Side-chain changes in a minibinder against a DUF1508 protein

A tryptophan on a β-strand is the most distinctive residue of this site on the DUF1508 domain-containing protein from Stenotrophomonas maltophilia. Nearby lie leucines and methionines from strands and a helix, bordered by polar loops. All structures and binding effects described here are computed, not measured.

Target sequence: MYFEVYRTSGWMGFVPFGKKWRWRLKSIDGTTLMQSNETFDDRSGCLSMITLLQSNRCHVVDADAGRVMRREGTEWVDAGNAESLLTASR

Starting binder sequence: GKPFLRLVEKALKKVPELPENKKKKLLRIAEKADESEDPVIQKAKQILSNFLSAAQKIKSPKNKAEVIGVLASFIDNLDDYLKYLAANQ

Folding the sequences together gives this model.
């Protein structure tokens, strides 16, 4: 299972409105198990909350960028392509 | 009062799958969260409510177990965070 962070609204065919971020918890088969009721103004705020939700047991994926996020110290860093990691984890 | 502690007490009756040691830890956390002004703890109360609700609603035993596993990890991390706050006060 893994966390995803993603923007709250896709594009609505207008100018971008997706300034808000949410998280969701997904099973390895892609089923969404739950998602946040809250929204966050930026990705870093969303990731900081995920730090509190779990230790290093779950991968965190930025679904918009297709990138894996890794916690290093107090910061979240880009750790590679989510497709490769999720495929390897199967 | 202690409104979050009471919320957690009621919710835990509906999530028997959470291990008893984690339930006891969560109850202790909830009592401390009612007394805390820390903004991370205040947000965590909302997230705990969300997890407890999800654990009640999920019908698939496999998916429920996955959510309960994350909830158990969250409980441990909050306990550590509260210990950190106490050590730095």
């Amino acid at each position: 299972m893994y966390f995803e962070v993603y923007r709250t609204s896709g594009w609505m065919g207008f100018v971008p409105f997706g300034k808000k971020w949410r998280w969701r918890l997904k099973s390895i088969d892609g089923t969404t198990l739950m998602q946040s009721n809250e929204t966050f103004d930026d990705r870093s705020g969303c990731l900081s909350m995920i730090t509190l939700l779990q230790s290093n047991r779950c991968h965190v994926v930025d679904a918009d960028a297709g990138r894996v996020m890794r916690r290093e110290g107090t910061e979240w860093v880009d750790a590679g392509n989510a497709e490769s990691l999720l495929t390897a984890s199967r | 009062g202690k409104p979050f502690l009471r919320l957690v007490e009621k919710a835990l009756k509906k999530v028997p799958e959470l291990p008893e040691n984690k339930k006891k830890k969560l109850l202790r956390i909830a009592e401390k969260a009612d007394e805390s002004e820390d903004p991370v703890i205040q947000k965590a109360k909302q997230i705990l409510s969300n997890f407890l609700s999800a654990a009640q609603k999920i019908k698939s035993p496999k998916n429920k177990a996955e959510v309960i596993g994350v909830l158990a990890s969250f409980i441990d991390n909050l306990d550590d965070y509260l210990k950190y706050l106490a050590a730095n006060q």

The 89-residue binder meets the target through its third and fourth helices. Each design modifies the current lead, initially the starting binder, and is compared with it. Changed positions always belong to the binder.

1. The change is Y to M at position 81, in helix 4, where tyrosine grazes target L52. It is predicted to be neutral and is not kept. The complex cannot be modelled reliably, but the ring's marginal contact may explain the indifference.

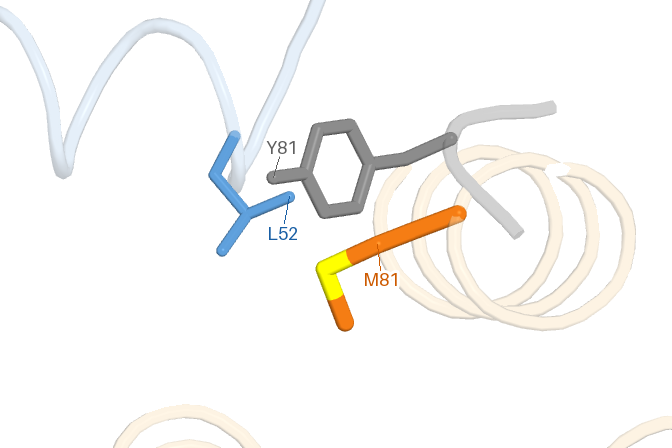
Y to M at position 81 beside target L52, with the old side chain gray, the new one orange and target residues blue. The close-ups each come from a single predicted structure, whose polar contacts are dashed; only those that persist from model to model count as bonds in the text.

2. Helix 4 takes V to M at position 70, where valine rests against target M1, F3 and L25. This is expected to hurt. No dependable binding geometry emerges; the hydrophobic patch may lack room for a longer side chain.

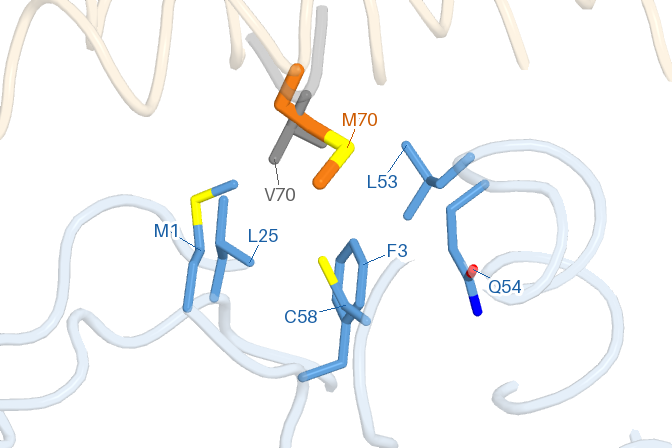
V to M at position 70, with target M1, F3, L25 and L53.

3. In the loop between helices 3 and 4, I to P at position 58 replaces a residue that brushes target L33. The predicted effect is neutral, and the current lead stands. Proline makes no lasting contact and binder A54 leaves target M34, apparently at little cost.

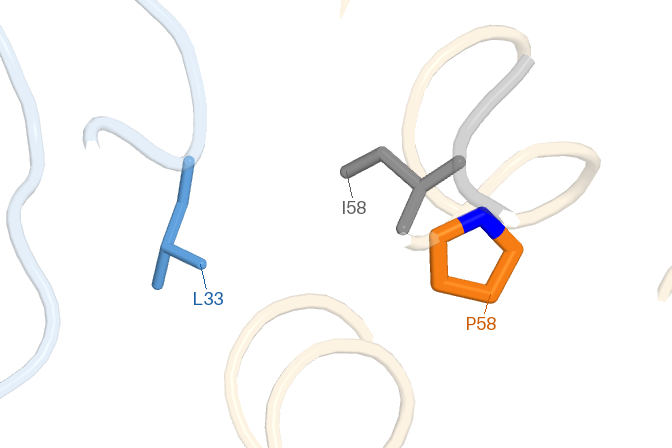
I to P at position 58, with target L33.

4. This design combines F to V at position 74 and N to V at position 77, both in helix 4. F74 lies against target L52 and L53, while N77 hydrogen-bonds to the backbone of target L52 and Q54. Weaker binding is predicted, with an uncertain placement. Valine offers neither the ring's broad surface nor the amide's hydrogen bonds, and either loss could matter.

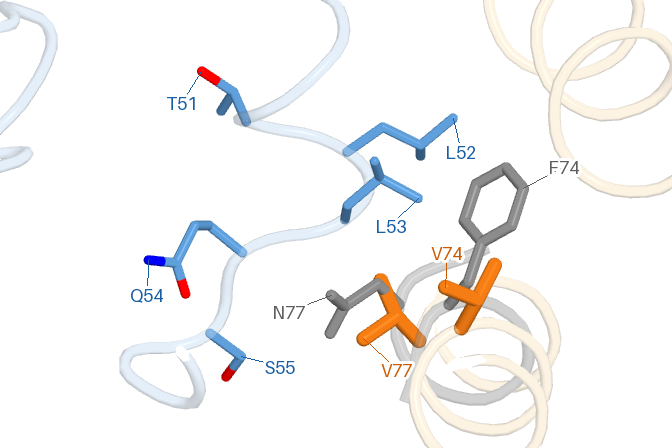
F to V at position 74 and N to V at position 77, with target L52, L53 and Q54.

5. The changes are N to T at position 50, F to L at position 74 and Y to F at position 81. N50, in helix 3, skims target M34, Q35 and N37; F74 covers target L52 and L53, and Y81 just reaches L52. The set is expected to reduce affinity and yields no trustworthy complex. Losing the F74 ring is a plausible cause, though not an isolated one.

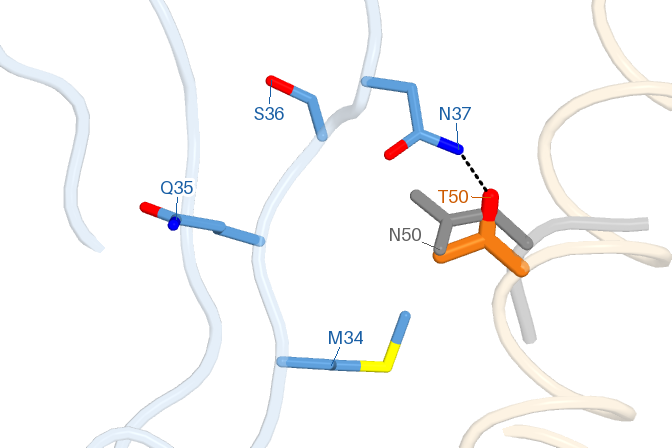
N to T at position 50, with target M34, Q35 and N37.

6. Here I to R at position 47 accompanies V to W at position 70. I47, in helix 3, contacts target W23, M49 and L53, and V70 meets target M1, F3 and L25. The pair is predicted to be deleterious. The fit is unresolved, but a charge among hydrophobic residues and a bulky ring in valine's place could each be responsible.

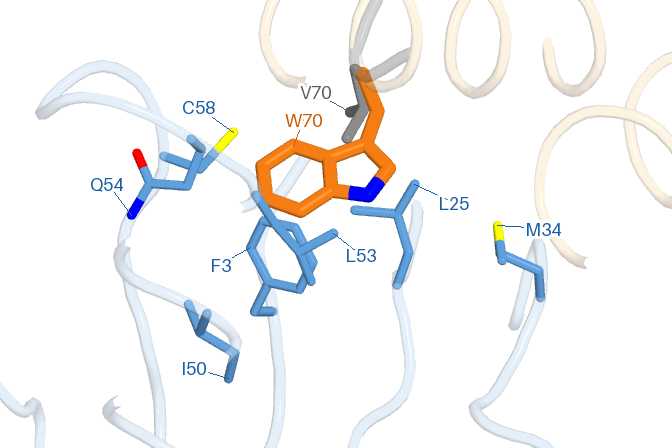
V to W at position 70, overlaid on the earlier pose, with target F3, L25, M34 and L53.

7. V to M at position 40, a helix 3 contact with target L52, is paired with V to W at position 70, facing target M1, F3 and L25. The design is predicted to bind more weakly and has no reliable orientation. Crowding at position 70 would fit designs 2 and 6 as well, although M40 may contribute.

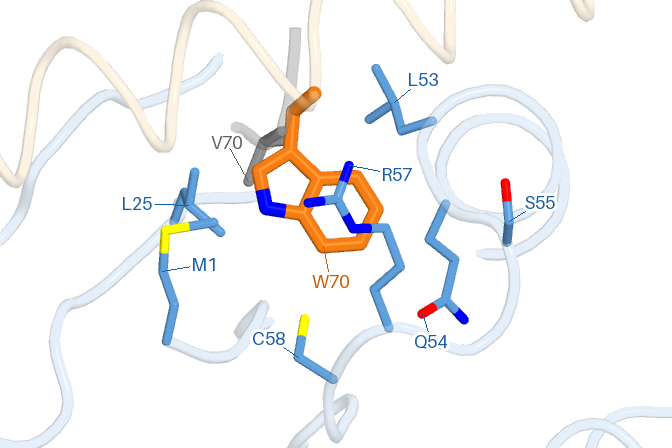
V to W at position 70, with target M1, L25, L53 and C58.

8. Lysines enter through I to K at position 47 and V to K at position 67. The isoleucine touches target W23, M49 and L53, and the valine, in helix 4, touches target L33. Together they are expected to hurt. The model settles on no clear arrangement, perhaps because burying charges against nonpolar surfaces is costly.

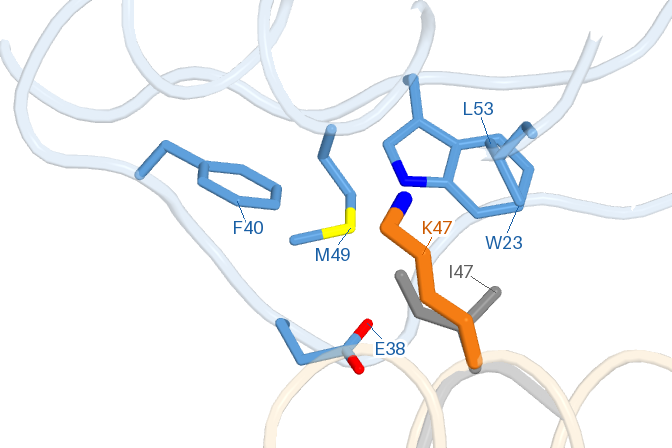
I to K at position 47, overlaid on the earlier pose, with target W23, E38, M49 and L53.

9. This design makes Q to R at position 46, A to D at position 54 and E to N at position 66. In helix 3, Q46 grazes target E38 and A54 sits against target M34; in helix 4, E66 contacts target M1 and hydrogen-bonds to S27. Reduced affinity is expected, and the docking is uncertain. Aspartate may suit the methionine surface poorly, but the effects cannot be separated.

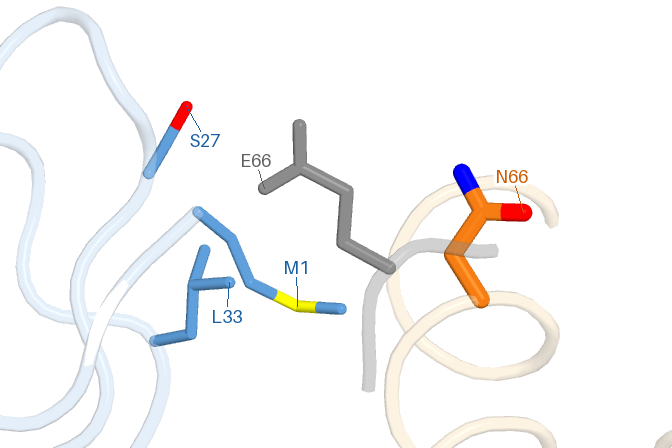
E to N at position 66, overlaid on the earlier pose, with target M1, S27 and L33.

10. The change is S to E at position 73, in helix 4, where serine only just reaches target L53, Q54 and S55. It is expected to enhance affinity, and the design becomes the current lead. Glutamate lies along target Q54 and R57 and hydrogen-bonds to the S55 backbone, so its reach and charge probably suit this polar loop. Binder I58 settles against target L33, while binder F51 leaves L53, A54 leaves M34 and N77 loses its bond to Q54.

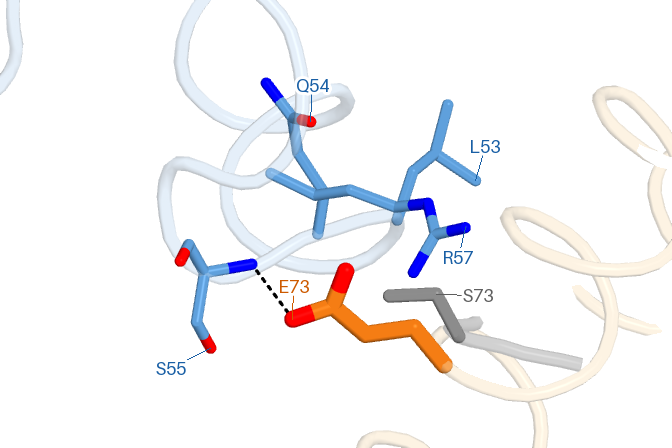
S to E at position 73, with target L53, Q54, S55 and R57.

11. Helix 4 receives E to Y at position 73, F to Y at position 74 and N to M at position 77. The old residues engage, respectively, the target's Q54, S55 and R57 loop, its L52 and L53 side chains, and its L52 backbone. Much weaker binding is predicted, without a credible complex. Giving up the hydrogen bonds of both E73 and N77 may explain it.

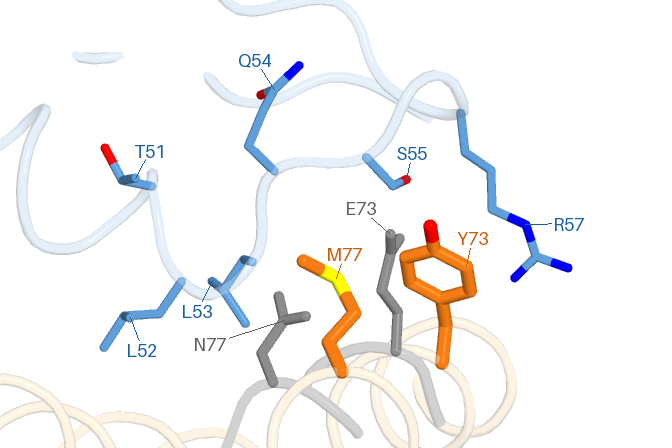
E to Y at position 73 and N to M at position 77, with target L52, Q54, S55 and R57.

12. N to I at position 77 is made alone, replacing the amide that bonds to the target L52 backbone. It is predicted to be strongly deleterious. The geometry is unresolved, but isoleucine's side chain cannot hydrogen-bond, a shortcoming shared by the valine and methionine tried here.

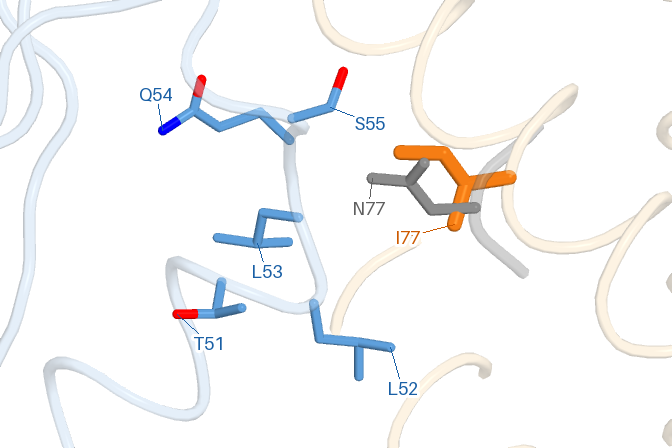
N to I at position 77, with target T51, L52, L53 and Q54.

13. The changes are N to L at position 50, which currently hydrogen-bonds to target N37, and E to D at position 66, which contacts target M1. The pair is predicted to be beneficial, and both are carried forward. L50 leans on N37 and D66 stays against M1. Binder K43 gains a salt bridge with target E38, and binder A54 regains target M34. Closer seating of helix 3 may be the reason, but neither change can be credited alone.

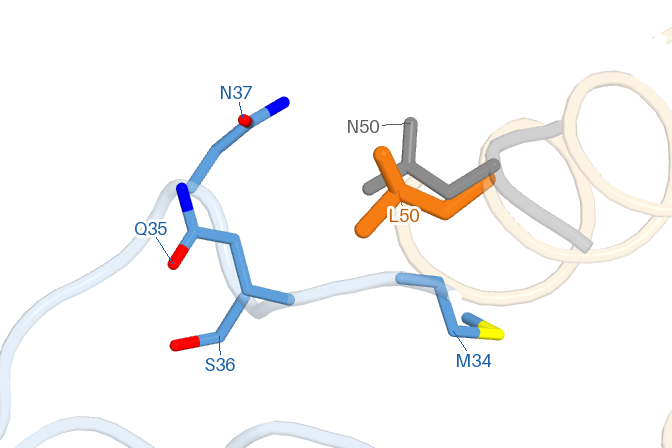
N to L at position 50, with target M34, Q35, S36 and N37.

14. A to V at position 54, against target M34, joins F to Y at position 74. F74 covers target L52 and L53, and its backbone hydrogen-bonds to that of L53. This design is expected to hurt. V54 only skims L33 and M34, and Y74 keeps both leucines but loses the backbone bond. Binder L50 gains target M34, while binder L78 leaves target L52. Either added group may shift the helices.

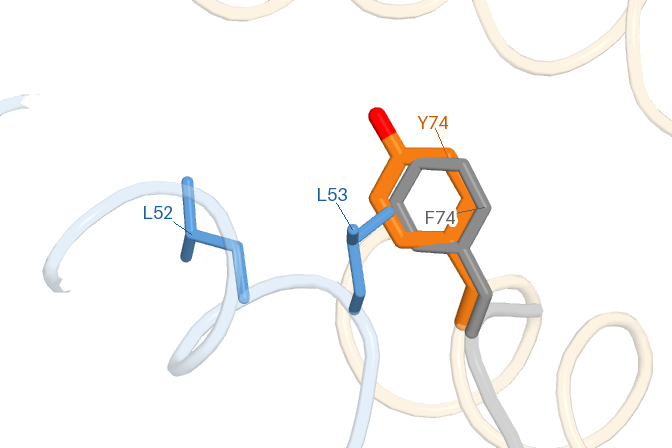
F to Y at position 74, with target L52 and L53.

15. This design combines F to T at position 74, facing target L52 and L53, with L to K at position 78, a helix 4 contact with L52. A large drop in affinity is expected. T74 hydrogen-bonds to the L53 backbone but no longer covers the leucines, and K78 hardly reaches L52. Binder L50 and F51 gain target W23 and L53, respectively, while binder K43, I47 and V70 lose packing against E38, W23 and F3. Lost hydrophobic cover over the target helix probably dominates.

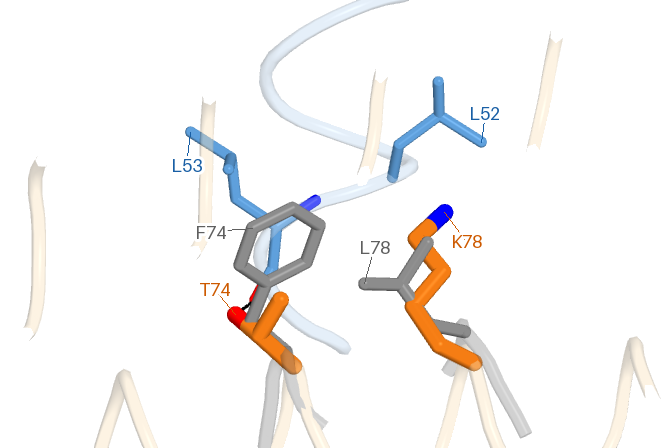
F to T at position 74 and L to K at position 78, with target L52 and L53.

16. The changes are Q to K at position 46, I to T at position 47 and N to D at position 63. Q46 brushes target E38, I47 contacts target W23, M49 and L53, and N63, in helix 4, meets target L33. The design is predicted to bind more tightly and becomes the current lead. K46 has no steady partner, T47 keeps W23 and M49, and D63 adds a hydrogen bond to target S27 while retaining L33. Binder L50 now reaches target W23 and M34, and binder F51 reaches L53, though K43 leaves M49. The smaller threonine may let its neighbors approach, but the new bond could matter as much.

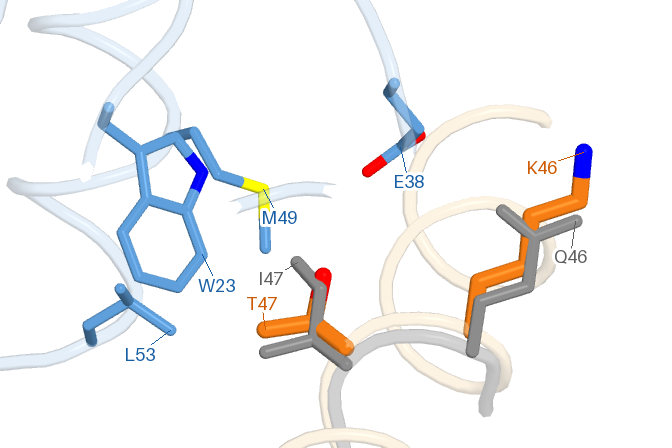
I to T at position 47 and Q to K at position 46, with target W23, E38, M49 and L53.

17. A to V at position 54, facing target M34, is now made alone. It is predicted to be neutral and is not kept. Valine retains M34, and binder E73 gains a salt bridge with target R57, while binder K43 loses its bridge to E38 and I58 leaves L33. This tolerance points toward Y74 as the cost in design 14, although the backgrounds differ.

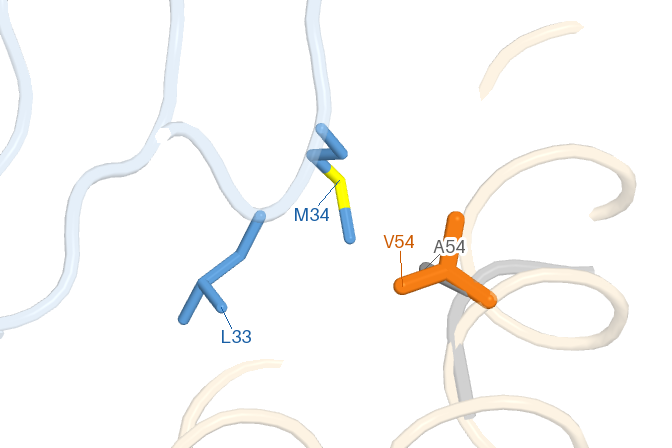
A to V at position 54, with target L33 and M34.

Design 16 is the best overall, with a confidently modelled interface and far tighter predicted binding than the start. It carries K46, T47, L50, D63, D66 and E73.

Final binder sequence: GKPFLRLVEKALKKVPELPENKKKKLLRIAEKADESEDPVIQKAKKTLSLFLSAAQKIKSPKDKADVIGVLAEFIDNLDDYLKYLAANQ

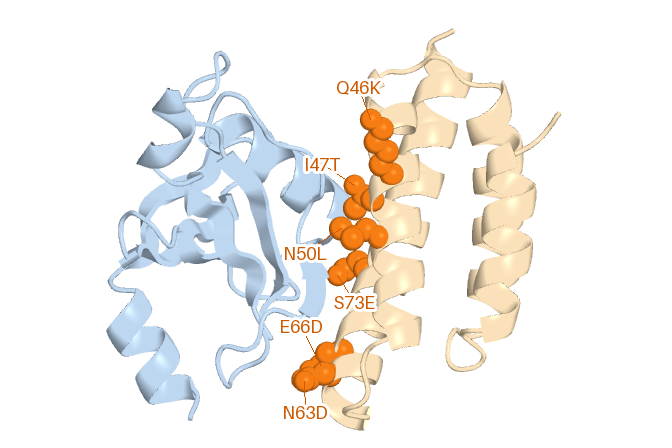
The final complex, with the target pale blue, the binder pale orange and side chains that differ from the start as orange spheres.

The predictions favor a hydrophobic center with polar anchors at its edges. In helix 4, binder F74 and L78 cover target L52, F74 also covers L53, and N77 supplies an amide for the L52 backbone. In helix 3, a compact, uncharged T47 and nonpolar L50 and F51 share target W23, M34, M49 and L53, while position 54 accepts alanine or valine. At the rim, the models favor a long acidic side chain at binder position 73 beside target Q54. They also place binder K43 against target E38 and binder D63 against target S27, though neither is tested alone.

The predictions argue against enlarging binder V70 or making position 77 nonpolar. On the weaker evidence of combined changes, they also disfavor replacing F74, long basic side chains at positions 47, 67 and 78, and aspartate at position 54.